Client: Which surface does this 64-residue minibinder cover on its target, an ABC transporter from Bacillota?

The target, possibly a single domain: MKIKPVVLEKINTRHTNYLIDFEFETNITFIIGDSGTGKSAVFSFINEFSYEEKRLRCFNYIDYNKNYKQSIRNSKNKIFVIDNADILLDDGMRRYISKDVMNQYIIIGRNPRGLALSYDEIYEIESSESNDIICFRLKKALI

The starting binder: QEYNFAVEPTKEEIEEIIEMYKEKAKELGIDYKDDFYLEFKYKGYEAVVIRYENGEFHFRVLPA

The two are predicted to dock like this:
Amino acid sequence: MKIKPVVLEKINTRHTNYLIDFEFETNITFIIGDSGTGKSAVFSFINEFSYEEKRLRCFNYIDYNKNYKQSIRNSKNKIFVIDNADILLDDGMRRYISKDVMNQYIIIGRNPRGLALSYDEIYEIESSESNDIICFRLKKALI
Amino acid sequence: QEYNFAVEPTKEEIEEIIEMYKEKAKELGIDYKDDFYLEFKYKGYEAVVIRYENGEFHFRVLPA
């Protein structure tokens, strides 16, 4: 059995006419995508959600020269949302995350290499519209 | 290859991994009051195994 989500089994949060409706199966969720479009909006909405979910911390390319690695290494029972993973996460950090059973991760980037993921831990964002609300959900990318 | 996926153990390999956890936990004197995880080598790979308070074993087997 794969490692369970540590903090949240789902994120359901609404921002204007957008709804984030993510469900998590494991402690690491990798979202394939470029952060320069659509995914930047999703990251922004989750970052706003972090105001009400204090166990959730967001990092992006702005944090490259900050001590985010130590912040992660000193934490347990947190959920980290990491955008721009191709920039932020070097091989050492990827290996650390792959072994970190005490925290939960949502990672957005182009390449999940070094995270020791299974096929079903890799997702893409799927959007749908109903009654003027645009809903973002996770869809398995490789199955 | 490109993604360097986790190793998917067989049912028999899973049983071996759980037994290795139990032996190591016994050596360490673990009382199972909290969730407890261990890392150890398994057939040239590395296994990270957690036992939850409900008695379930969950794991990831990392490629070399």

Consultant: It covers the target's N-terminus from Met1 to Lys4, a stretch from Arg95 to Met102, and a patch from Pro112 to Ile122 joined by Leu142. All structures and binding verdicts here are predictions, with no experiment behind them. Each step mutates the template, meaning the best binder so far.

Client: Do V48N and N54Y together make the binder stick better? Val48 rests against target Lys99 and Val101, while Asn54 grazes target Lys4.

Consultant: No, predicted binding is far worse. No reliable complex emerges. A polar amide may suit Val101 poorly, but this step cannot separate the two mutations.

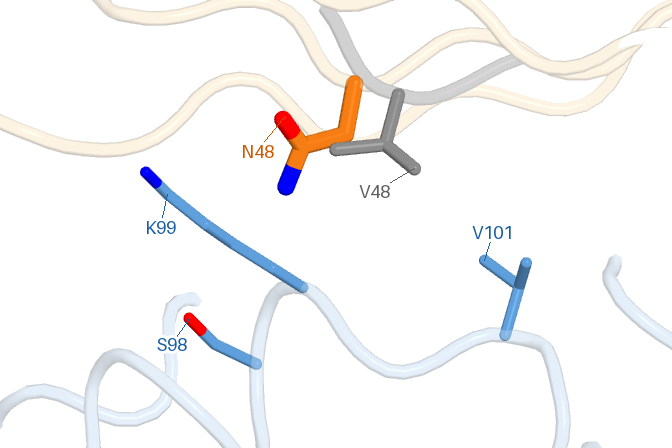
V48N beside target Ser98, Lys99 and Val101, with the old side chain gray, the new one orange and target residues blue. The close-ups each come from a single predicted structure, whose polar contacts are dashed; the text counts only contacts that most of the models share.

Client: Binder Ala6 makes a backbone hydrogen bond with target Leu117. True or false: A6L would outperform the template.

Consultant: False, it is predicted to underperform. Leucine lies against target Leu117 and Ser118, but the hydrogen bond goes, as does binder Phe5's contact with Ser118. The extra bulk probably shifts the loop.

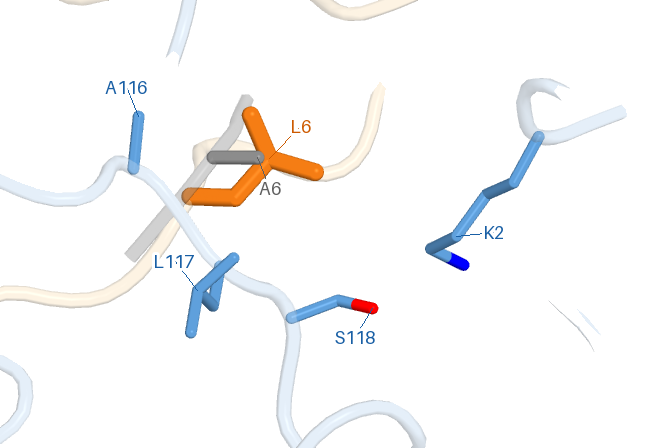
A6L with target Ala116, Leu117 and Ser118.

Client: Evaluate Y37I with P63E: better, worse or equivalent? Tyr37 covers target Val101 and Met102, and Pro63's backbone hydrogen-bonds to target Arg95.

Consultant: A far worse binder in the prediction, with no dependable placement. Either mutation could be responsible.

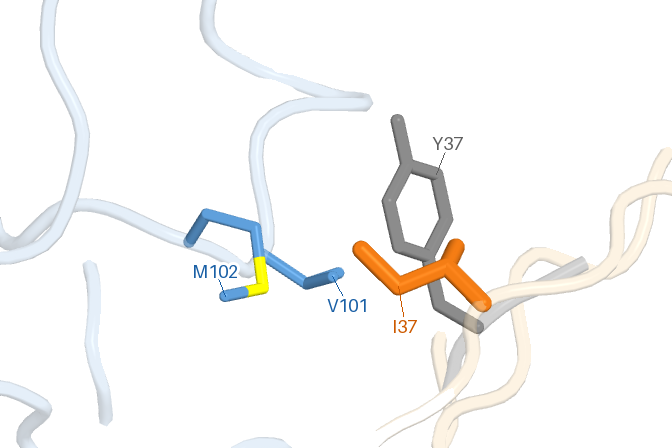
Y37I with target Val101 and Met102.

Client: Would you expect Y37L alone, at that same Val101 and Met102 contact, to help engagement?

Consultant: No, it is predicted to hinder it severely. The binder again lacks a convincing fit. Leucine is hydrophobic too, so this patch may need the reach and broad face of a ring.

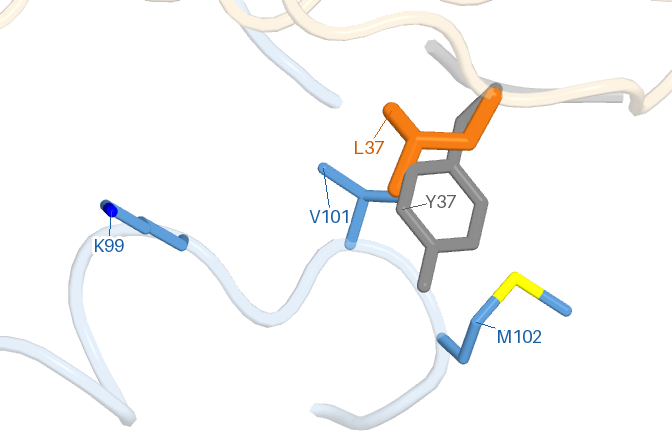
Y37L with target Lys99, Val101 and Met102.

Client: Are F5M and L62F worth it? Phe5 nestles among target Ser118, Tyr119, Ile122 and Leu142; Leu62 meets target Arg95, Lys99 and Ala116.

Consultant: Probably not; binding is predicted to fall steeply. No trustworthy arrangement appears, and with two packing sites altered, neither can be singled out.

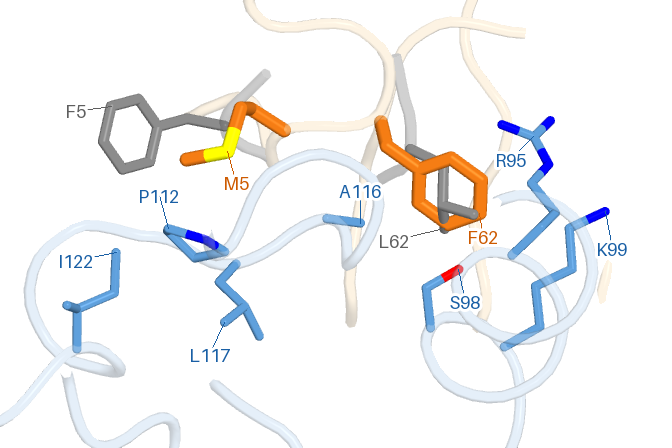
F5M and L62F with target Arg95, Lys99, Ala116 and Ile122.

Client: Binder His58 lies along target Met1 through Lys4 and hydrogen-bonds to Lys2's backbone. Could H58W boost binding?

Consultant: No, a large drop is expected. The docking becomes uncertain, perhaps because the indole is too big to fit beside the target's N-terminus.

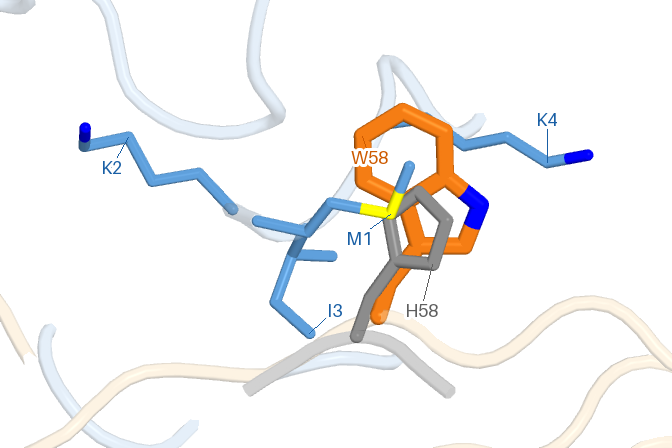
H58W with target Met1, Lys2, Ile3 and Lys4.

Client: Does replacing that same histidine through H58G make the binder stick better?

Consultant: Yes, predicted binding improves, and H58G enters the template. Glycine only brushes target Met1, Lys2 and Ile3, while binder Phe59 gains packing against Met1 and binder Leu62 loses target Ala116. Removing bulk may let the N-terminus settle against the binder's strand, outweighing the histidine's contacts.

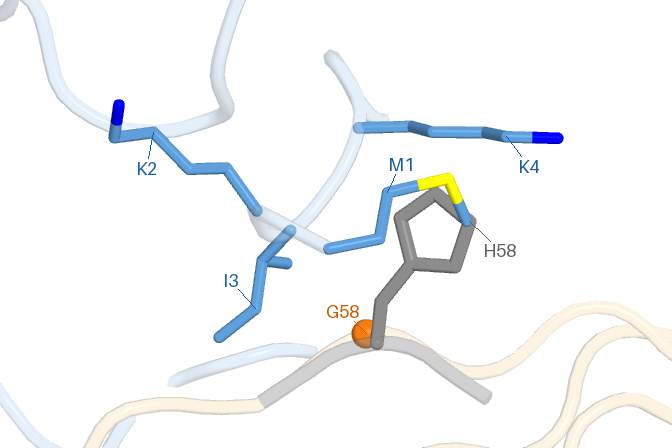
H58G with target Met1, Lys2, Ile3 and Lys4.

Client: True or false: F5L, replacing the ring that meets target Ser118, Tyr119, Ile122 and Leu142, would beat the new template.

Consultant: False, it is modelled as weaker. Leucine keeps only Tyr119, suggesting it is too small to span the patch.

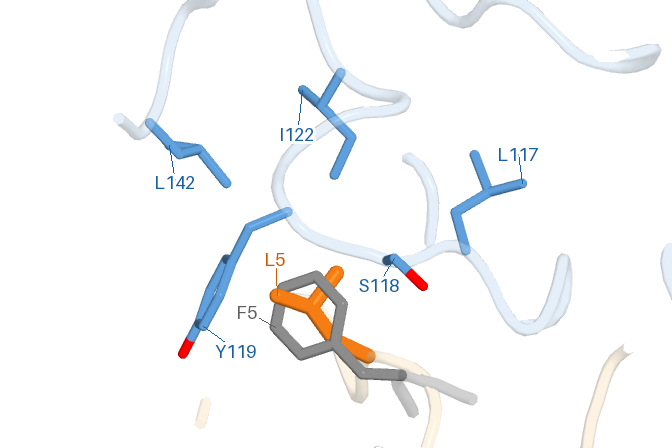
F5L with target Ser118, Tyr119, Ile122 and Leu142.

Client: How do you rate E2S with F5M? Glu2 skims target Arg113, and Phe5 fills the patch just described.

Consultant: A worse binder, by prediction. Ser2 still skims Arg113; Met5 reaches target Leu117, Ser118, Tyr119 and Ile122 but misses Leu142. Losing the ring is a plausible cause, though E2S may contribute.

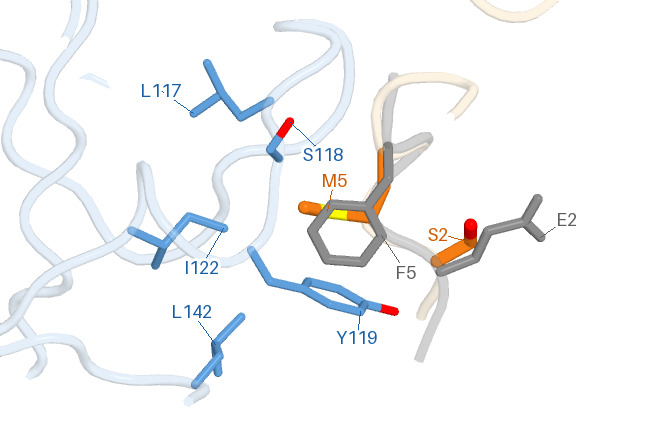
F5M and E2S, with target Tyr119, Ile122 and Leu142.

Client: Arg60, on the binder's third strand, touches target Ile3 and Ala116, hydrogen-bonds to the backbones of Ser98 and Ala116, and forms a salt bridge with Glu121. Would you expect R60Y to help engagement?

Consultant: No, engagement is expected to suffer badly, and no credible complex forms. Tyrosine has neither arginine's positive charge nor its several hydrogen-bond donors, so it probably cannot satisfy Glu121 and the backbone carbonyls.

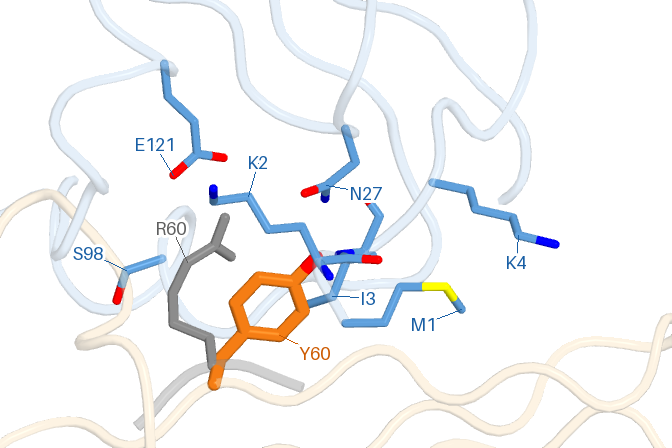
R60Y laid onto the template's pose, with target Ile3, Asn27, Ser98 and Glu121.

Client: Binder Glu8, in a loop, hydrogen-bonds to target Ser118. Is E8I worth it?

Consultant: Probably, yes. A gain in binding is predicted, and the template takes it. Ile8 has no lasting target contact, and binder Val48 loses target Lys99. The hydrogen bond seems dispensable, but the contacts don't explain the gain.

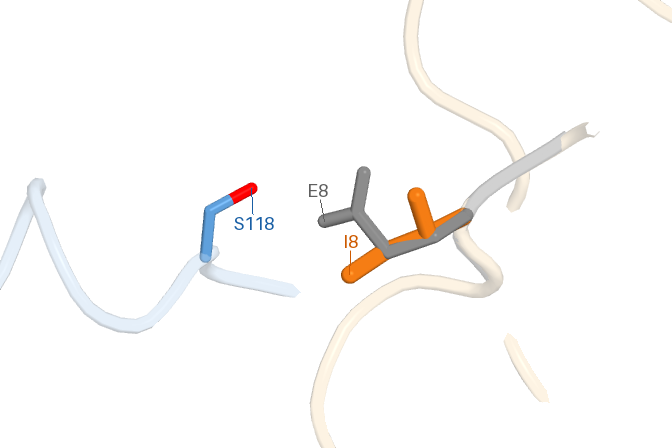
E8I with target Ser118.

Client: Val48, on the binder's second strand, now rests on target Val101 alone. Could V48L boost binding?

Consultant: No, computed binding drops sharply. Leucine reaches target Lys99 as well as Val101, but binder Arg60 loses its hydrogen bond and packing with target Ala116, and binder Leu62 loses target Arg95. The longer side chain may prop the two surfaces apart.

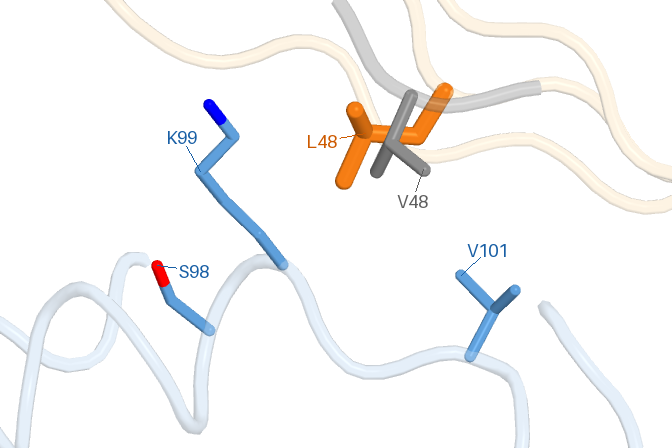
V48L with target Ser98, Lys99 and Val101.

Client: Ile14, in the binder's helix, has no consistent contact with the target. Does I14D make the binder stick better?

Consultant: No, it makes predicted binding worse. Asp14 just grazes target Met1. A carboxylate may sit poorly beside that hydrophobic side chain, or it may unsettle the binder's own helix.

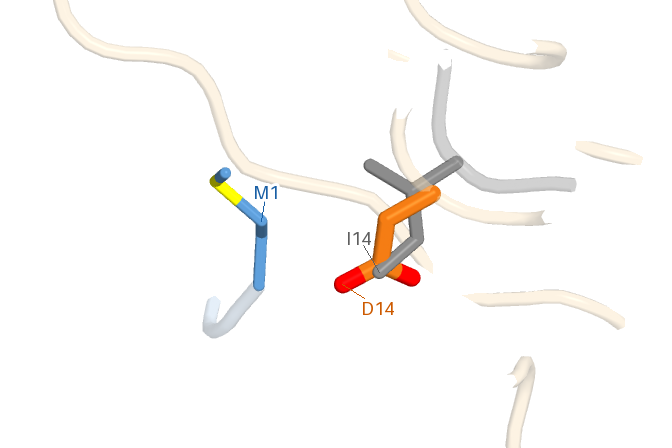
I14D with target Met1.

Client: True or false: E2D with V48L would outperform the template. Glu2 brushes target Arg113, and Val48 sits on target Val101.

Consultant: False, the pair is predicted to fall far behind. Asp2 still brushes Arg113, Leu48 trades Val101 for target Lys99, and binder Arg60 again loses its hydrogen bond to target Ala116. Since V48L alone fares similarly, it is the likely cause.

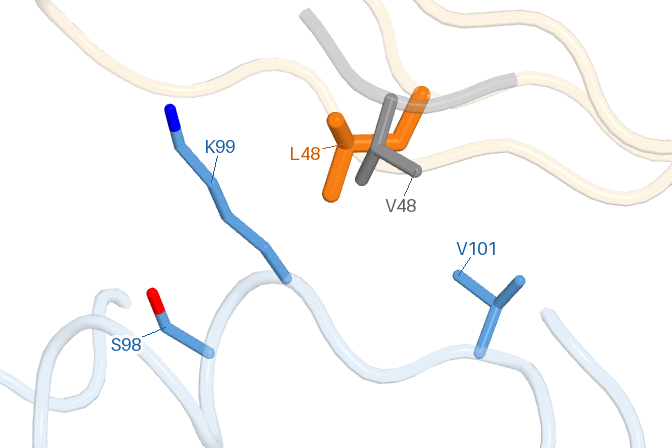
V48L in the double mutant, with target Ser98, Lys99 and Val101.

Client: Evaluate F5I, where the ring contacts target Ser118, Tyr119, Ile122 and Leu142: better, worse or equivalent?

Consultant: A far worse binder, as modelled. Isoleucine holds Ser118 and Tyr119 but gives up Ile122 and Leu142, and new packing by binder Asn4, Ala6 and Val48 does not compensate. A short, beta-branched side chain seems unable to reach the hydrophobic end of the patch.

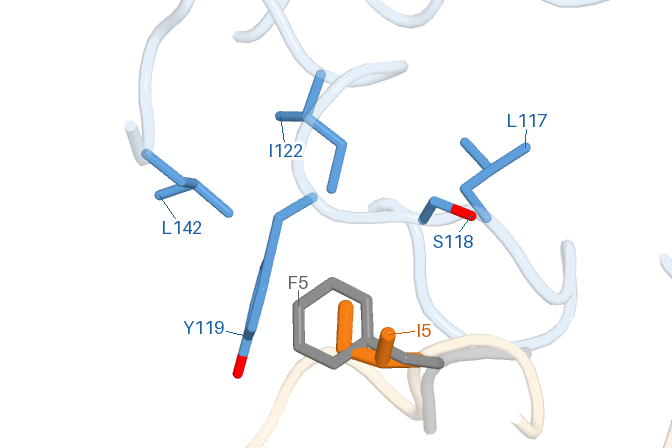
F5I with target Ser118, Tyr119, Ile122 and Leu142.

Client: Would you expect R60K to help? Arg60 now lies against target Ile3, Ser98 and Ala116, hydrogen-bonds to the backbones of the last two, and pairs with target Glu121.

Consultant: No, it is predicted to hinder engagement. Lysine touches Ser98 and Ala116 and hydrogen-bonds to the backbones of target Ser98 and Leu115, but the salt bridge is gone. Charge alone seems insufficient; arginine's longer, forked side chain probably serves backbone and acid at once.

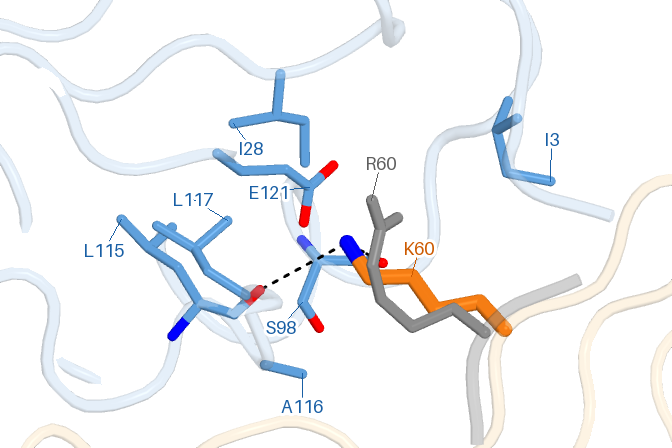
R60K with target Ser98, Leu115, Ala116 and Glu121.

Client: Are E2D and F59S worth it? Glu2 skims target Arg113, while Phe59 leans on target Met1 and shares a backbone hydrogen bond with it.

Consultant: Probably, yes. Binding is predicted to rise, and both join the template. Asp2 keeps the faint Arg113 contact. Ser59 keeps the hydrogen bond but not the packing, and binder Phe57 now meets Met1. A smaller side chain may give Met1 room to settle, though neither mutation is tested alone.

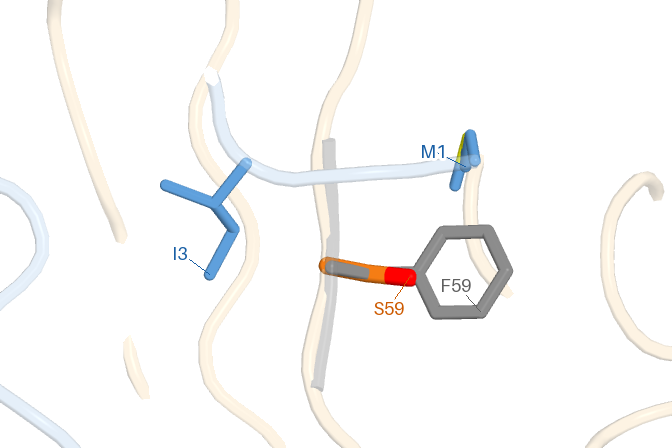
F59S with target Met1 and Ile3.

Client: Which design comes out best overall?

Consultant: The one carrying E2D, E8I, H58G and F59S. It is predicted to bind far better than the start, with a confidently modelled interface.

Its sequence: QDYNFAVIPTKEEIEEIIEMYKEKAKELGIDYKDDFYLEFKYKGYEAVVIRYENGEFGSRVLPA

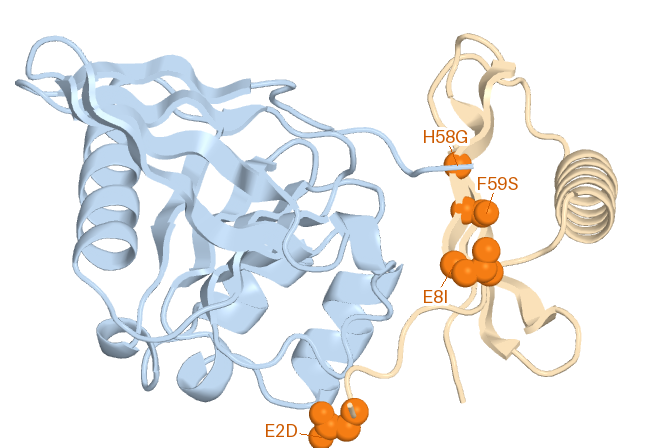
The final complex, target pale blue and binder pale orange, with the side chains that differ from the start as orange spheres.

Client: So what does this target want from a binder?

Consultant: The predictions favor aromatic rings on two hydrophobic patches: binder Phe5 against target Tyr119, Ile122 and Leu142, and binder Tyr37 over target Val101 and Met102. They favor arginine at binder position 60, linking target Glu121 to the Ser98 and Ala116 backbones. Binder Glu39, Glu46 and Glu56 make salt bridges to the target's Lys99, Arg95 and Lys4, though no step tests them.

Elsewhere they favor small binder side chains: alanine at 6, preserving the backbone bond to target Leu117, valine at 48 against target Val101, and glycine at 58, perhaps with serine at 59, beside the target's N-terminus. They argue against extra bulk at 6, 48 or 58, aliphatic replacements for either ring, aspartate at 14, and exchanging Arg60 even for lysine.